Designing a nanobody against a Paracoccus DUF1036 protein

The target is a DUF1036 domain-containing protein from Paracoccus, with this sequence: MLSGCVLAGWLVSGLPALAAFKLCNQSYDVLNIAIAQPGPEQAAADDFVTRGWWRVAPNQCATLVREPLKTRFLYVFATDVFGKEALSGAIPLCVGTRRFVIERQGDCLLRGFLDARFLEVDTTDQSDWTVFVSPRPS

Its site combines strands, loops and a helical patch. The binder is a 118-residue nanobody that starts as: QVQLQESGGGLVQAGGSLRLSCAGSGRTLKYAVIAWFRQAPGKEREFVSSITWSTGYTVYRDSVKGRFTIARDNAANAVYLQMNSLKPEDTAVYYCAALYYAGGQDYWGQGTQVTVSS

This is the structural model for those sequences.
Amino acid sequence: MLSGCVLAGWLVSGLPALAAFKLCNQSYDVLNIAIAQPGPEQAAADDFVTRGWWRVAPNQCATLVREPLKTRFLYVFATDVFGKEALSGAIPLCVGTRRFVIERQGDCLLRGFLDARFLEVDTTDQSDWTVFVSPRPS
Amino acid sequence: QVQLQESGGGLVQAGGSLRLSCAGSGRTLKYAVIAWFRQAPGKEREFVSSITWSTGYTVYRDSVKGRFTIARDNAANAVYLQMNSLKPEDTAVYYCAALYYAGGQDYWGQGTQVTVSS
Repeated sequence: MLSGCVLAGWLVSGLPALAAFKLCNQSYDVLNIAIAQPGPEQAAADDFVTRGWWRVAPNQCATLVREPLKTRFLYVFATDVFGKEALSGAIPLCVGTRRFVIERQGDCLLRGFLDARFLEVDTTDQSDWTVFVSPRPS
Repeated sequence: QVQLQESGGGLVQAGGSLRLSCAGSGRTLKYAVIAWFRQAPGKEREFVSSITWSTGYTVYRDSVKGRFTIARDNAANAVYLQMNSLKPEDTAVYYCAALYYAGGQDYWGQGTQVTVSS
């Protein structure tokens, strides 16, 4: 009998992680996107990592997380090019005015960042998810 | 493309009050976070207070909570900082800033001097 499972760990690691979490812009505006994910295993109440900005033109998608999702909830924030909120929610986390990766949250303005209210996205424990931004509500 | 002008600074005795204003022209402040910073001689610039224009959400440095109040005025396109119970350690040049999400550029006023004598 054949010796090996051709599905050895290399095939598992070869699974495309290109688009585990995506945002597709179906609005009429160019969007600037920020995301937040829970930090590593040293979880504290405000232990999130925020990243931004992805610029996504109308009728385009951006891959926001490449690796298969390991948490049920992810967080997104989006504005148009003028700073008007296009996606937002209730979770205050830090963002930058330029490209950023912020590894600790809280005291955003004191640390040279801005407070942004992130929208919680429930992935229902799926390993990938896509958010669609429609033209109707901003 | 945002021009900010501070006013309302001056000399005041400890325990007194001042009201700073930050008026904007050009680009709308509607989508900005408006923040006050201050810098005393020989010290680094420090955050004082901010307001998110669209929501009215406010943040204060701990040392000014209960003494300072930030508010916006849509009609005047301005933000005010009411400073009560002033202390000599509040002496600084106060700067107003407009900060935009993903804007890449911060906008700053020229500053207004506040001097609190004992």

Numbering runs sequentially along each chain, not by an antibody scheme. The target offers hydrophobic side chains such as W53, F77, F82, L109 and L114, alongside polar T97 and charged R98. All structures and outcomes here are computed by a structure prediction model, not measured in an assay. Each variant is made from the best design so far and compared with it.

1. What does L99M do in the binder's third binding loop, CDR3? Predicted affinity rises. Leucine and methionine both rest against target L114, so the contacts do not explain the gain, though the flexible, unbranched methionine may fit that surface better. The edit is kept.

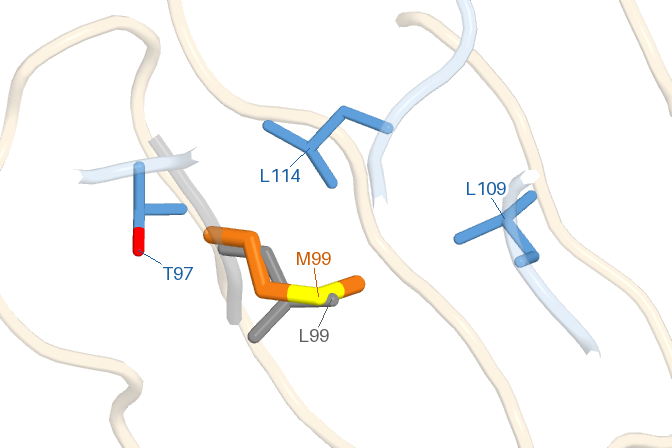
L99M with target T97, L109 and L114; close-ups show the old side chain in gray, the new in orange and target residues in blue. Here and below, any dashes link polar atoms that lie close in one sampled model; the discussion ignores those that don't recur across predictions.

2. How does T52S in CDR2 fare with Y100F and Y101V in CDR3? The variant is a far poorer predicted binder and is dropped. Positions 52 and 100 make little or no contact either way. Binder Y101, however, lies against target W53, F77, T79, V95, L114 and A116 and hydrogen-bonds to the D115 backbone. Valine retains only W53, V95 and L114. Losing tyrosine's reach and hydroxyl is the likeliest cause, although that edit is not isolated.

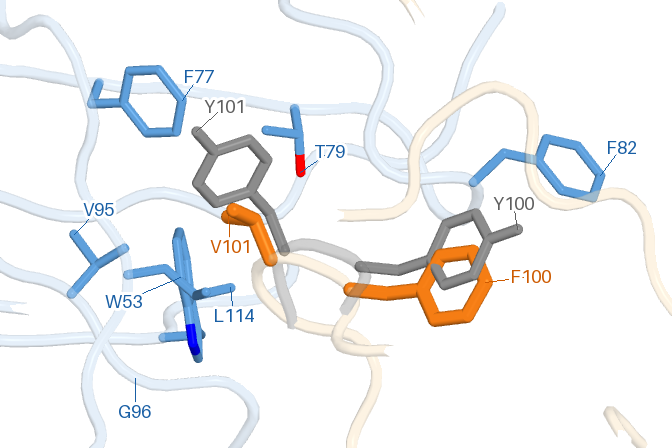
Y101V and Y100F with target W53, F77, T79, F82, V95 and L114.

3. What follows from V33I in CDR1 together with Y100Q and G104Y in CDR3? Predicted affinity falls sharply, and none is kept. Binder I33 only grazes target L114, where valine sat firmly. Y104 gives up glycine's backbone hydrogen bonds to target T97 and R98, perhaps because the loop cannot accommodate a bulky ring. New hydrogen bonds from binder Q100 and A102 to the backbones of target F82 and T97, respectively, do not compensate.

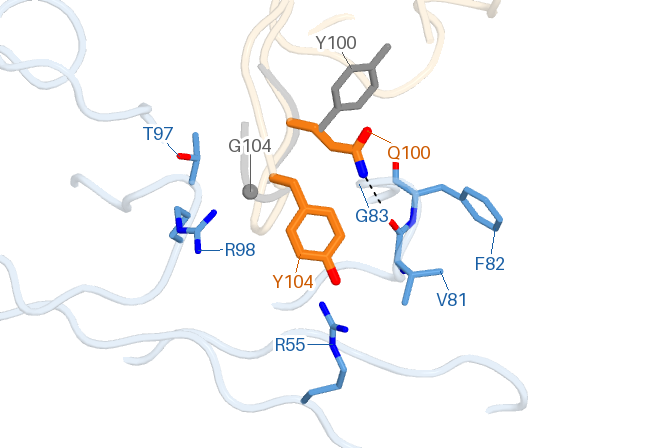
Y100Q and G104Y with target R55, F82, T97 and R98.

4. What happens with L29F in CDR1 and G103A in CDR3? The pair is predicted to stabilize the complex and is carried forward. Position 29 has no lasting target contact, and A103 preserves the backbone hydrogen bond with target T97. Binder D106 now meets T97, while binder Y57 leaves target D115 and binder Y101 leaves target A116. Alanine may stiffen CDR3, or phenylalanine may support CDR1; their effects cannot be separated.

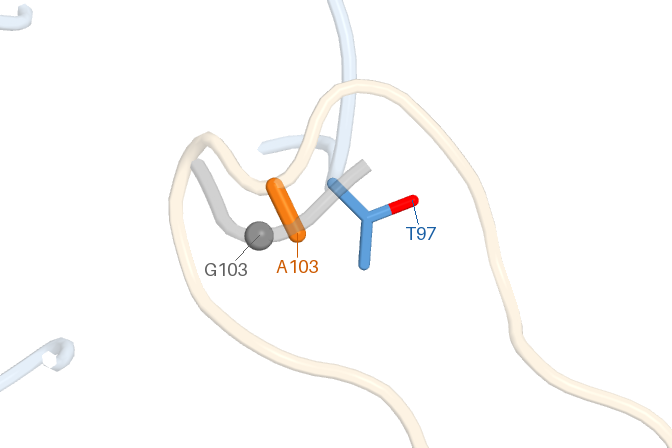
G103A with target T97.

5. How does R27Y in CDR1 compare? It underperforms badly in silico and is discarded. Arginine only brushes target V81 and F82, tyrosine holds no contact, and binder D106 slips off target T97. These modest changes do not readily explain so large a drop.

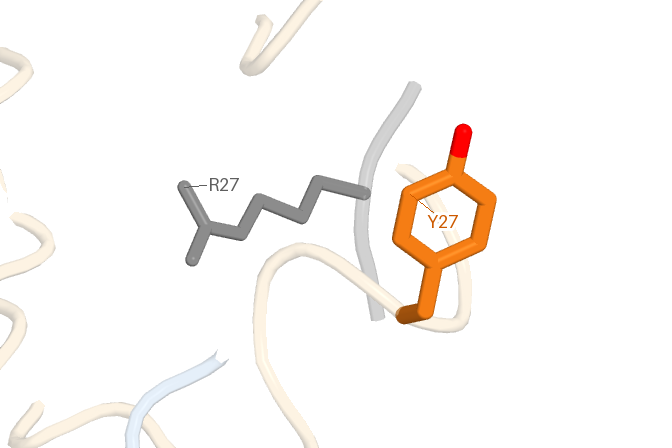
R27Y, with the old binder laid onto the new pose.

6. What if CDR1 takes F29L and I34V? By the model, this variant is less likely to bind, so F29 and I34 stay. Neither position engages the target before or after. Elsewhere, binder S50 reaches target L109 and binder D106 loses target T97. An indirect effect on loop shape is plausible, but either edit could be responsible.

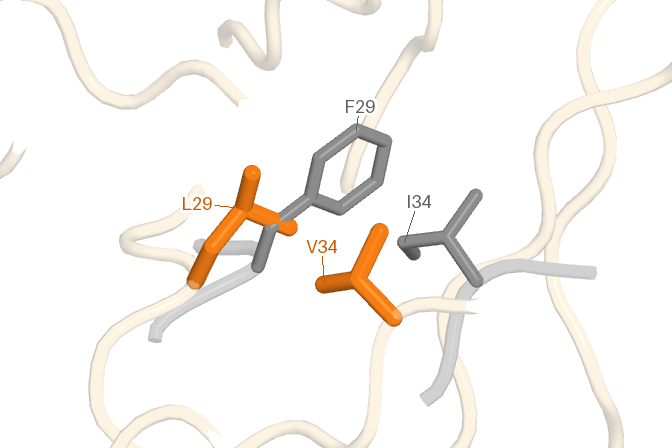
F29L and I34V, with no target residue near enough to draw.

7. What comes of Y57K in CDR2? It gives a better predicted binder and joins the best design so far. Neither side chain holds on to the target. Instead, binder R27 gains a hydrogen bond to the target F82 backbone, and binder D106 forms a salt bridge with target R98. The nanobody may settle slightly differently, though the contacts do not show how lysine would cause that.

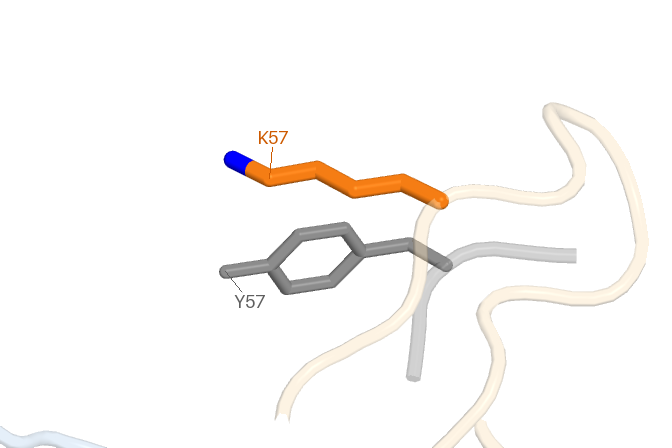
Y57K, with no target residue near enough to draw.

8. How do Y100F and Y101D act together in CDR3? They are predicted to destabilize the complex severely and are dropped. The model cannot place this variant reliably, so its contacts are unknown. A short, charged aspartate probably suits the largely hydrophobic surface of target W53, F77, V95 and L114 much less than tyrosine does.

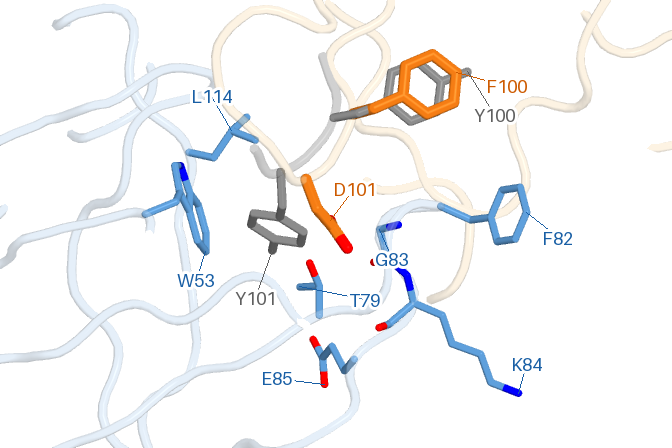
Y101D and Y100F laid onto the earlier design's pose, with target W53, T79, F82 and L114.

9. What is the effect of R27L with Y31G in CDR1? Predicted affinity drops steeply, and both are rejected. Leucine loses arginine's hydrogen bond to the target F82 backbone. Binder Y31 covers target F82, G83 and K84, whereas glycine, with no side chain, scarcely reaches F82. Both edits withdraw contact from the same target loop, so both may contribute.

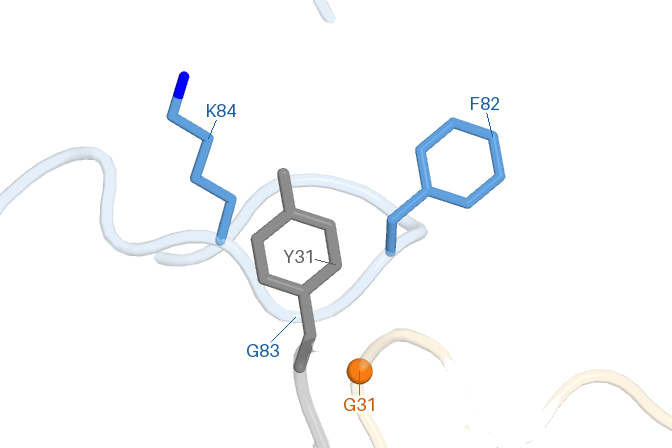
Y31G with target F82, G83 and K84.

10. Where does Y31Q in CDR1 lead, combined with A102Y and G104Y in CDR3? The model finds binding much less likely, and the variant is set aside. Q31 keeps tyrosine's partners. Y102 retains target N32 and W53, adding R55 and a backbone hydrogen bond with T97. Y104 trades glycine's bonds to target T97 and R98 for a bond to R55. Binder R27 also loses its bond to target F82, and binder D106 its packing on target T97. The added rings may crowd CDR3 despite their new contacts.

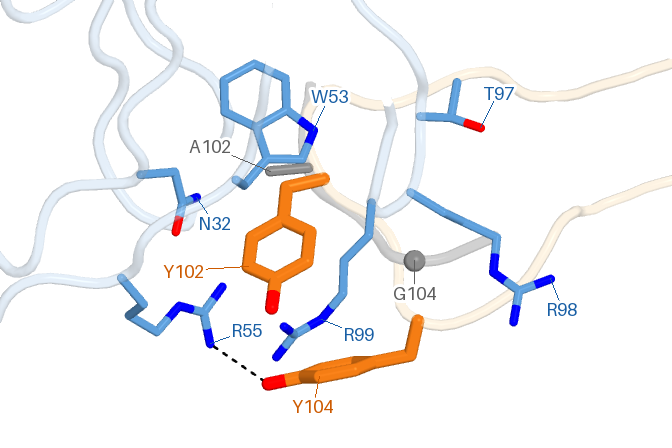
A102Y and G104Y with target N32, W53, R55, T97 and R98.

11. What about V59Y in CDR2 with Y100I and G104V in CDR3? This variant outperforms the best design so far in silico, and all three edits are kept. Y59 spans target L109 and L110, where valine reached only L109, and this wider hydrophobic cover may help. Position 100 stays peripheral, while binder Y101 exchanges target G83 for A116. V104 loses glycine's hydrogen bonds to target T97 and R98, and binder R27 and D106 lose theirs to target F82 and T97. Those bonds therefore appear dispensable here, though no single edit can take the credit.

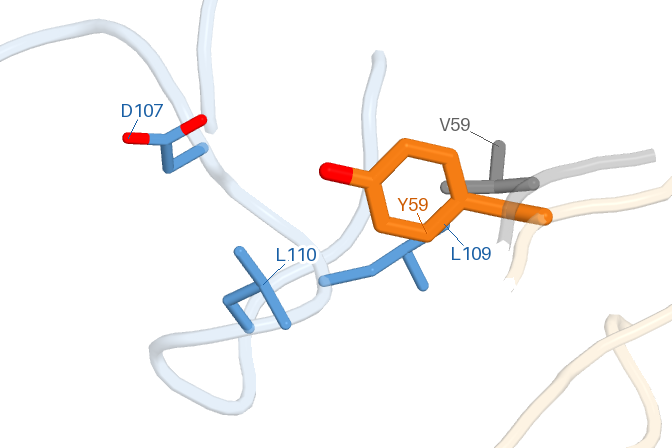
V59Y with target D107, L109 and L110.

12. How does the design respond to Y31D and V33W in CDR1? It becomes a much poorer predicted binder, so neither is kept. D31 still meets target G83 and K84 but loses F82, and W33 touches target L114 as valine did. Lost aromatic packing at 31 or excess bulk at 33 could account for the result.

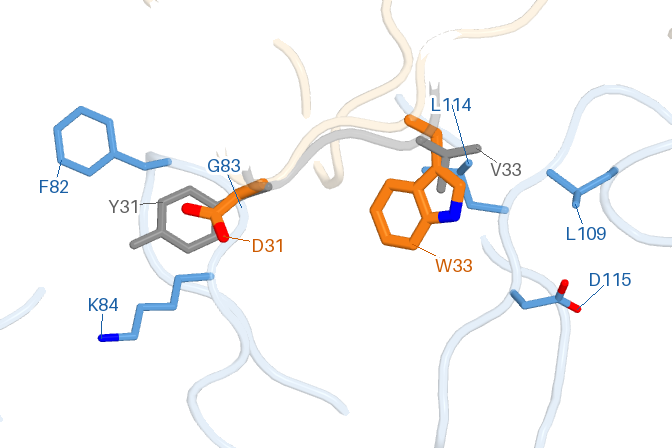
Y31D and V33W with target F82, G83, K84 and L114.

13. What does I100F in CDR3 do alone? Predicted affinity is essentially unchanged, and isoleucine stays. Both side chains merely skim target F82 and L114, with small contact shifts nearby. Such a marginal position plausibly accepts either hydrophobic shape. That also points toward the Y101 edits, more than Y100F, in variants 2 and 8.

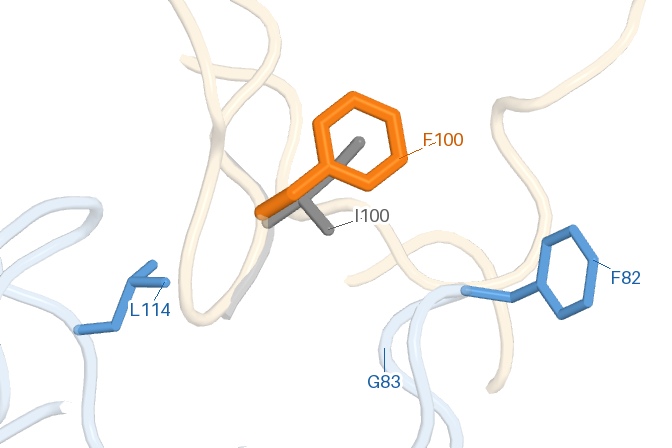
I100F with target F82, G83 and L114.

14. What results from Y31R in CDR1 and Y101N in CDR3? The pair is predicted to destabilize the complex greatly and is discarded. The nanobody adopts a different pose: R31 has no stable partner, and N101 bonds to the target D122 backbone instead of covering the W53 and F77 surface. Removing both rings probably takes away the anchors of the earlier orientation.

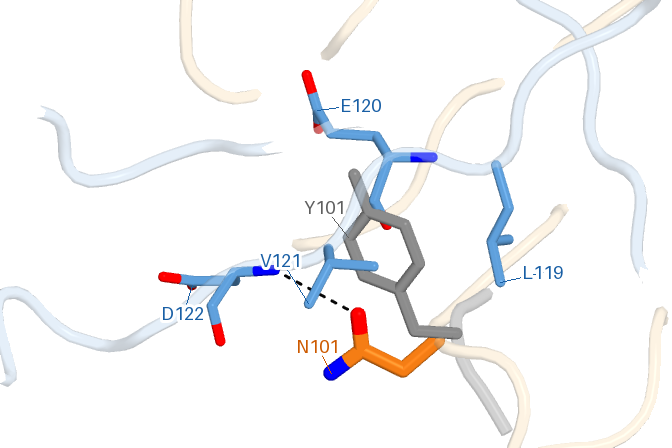
Y101N with target L119, E120, V121 and D122, the old binder laid onto the new pose.

15. How do Y101V and D106E fare in CDR3? They underperform by a wide margin in silico and are not kept. Beforehand, binder Y101 covers the hydrophobic surface and binder D106 pairs with target R98; afterward, no pose is trustworthy. Glutamate preserves the charge, so the lost tyrosine is the stronger suspect, although the longer acid may also matter.

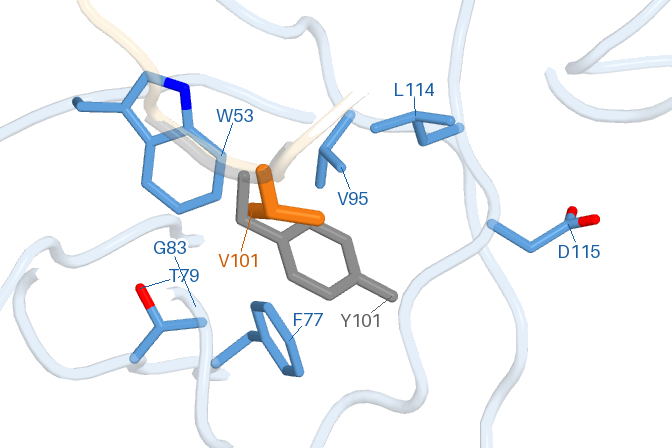
Y101V with target W53, F77, T79, V95, L114 and D115.

The best design overall is variant 11, a far better predicted binder than the start, with a confidently modelled interface. It carries L29F, Y57K, V59Y, L99M, Y100I, G103A and G104V: QVQLQESGGGLVQAGGSLRLSCAGSGRTFKYAVIAWFRQAPGKEREFVSSITWSTGKTYYRDSVKGRFTIARDNAANAVYLQMNSLKPEDTAVYYCAAMIYAAVQDYWGQGTQVTVSS

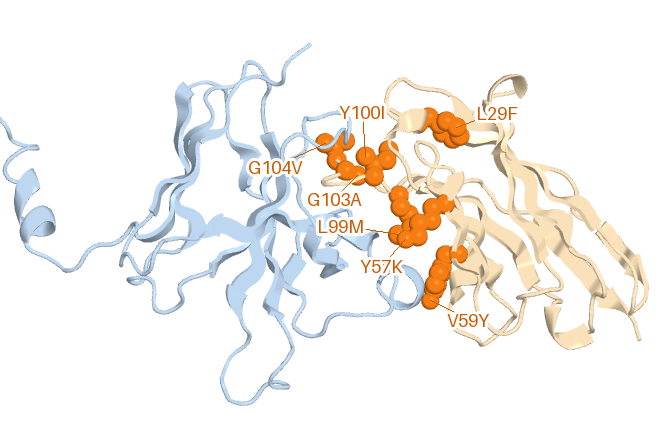
The whole final complex, with the target in pale blue, the binder in pale orange and side chains that differ from the start as orange spheres.

The predictions favor tyrosine at binder position 101, its ring against target W53, F77, V95 and L114, with a hydrogen bond to the D115 backbone. They also favor binder Y31 and R27 beside the target's F82 loop, and binder M99 and a compact V33 on target L114. In the best design, aromatic F47 and Y59 cover target L109 and L110, small A102 and A103 bond through their backbones to target T97, and acidic D106 pairs with target R98. Binder K57 helps without steady contact, and position 100 accepts isoleucine or phenylalanine.

The predictions argue against tyrosine at binder position 27. They also disfavor smaller or charged replacements for Y101 and Y31, larger side chains at 33, and tyrosine at 102 or 104, though these warnings rest on variants with several edits at once.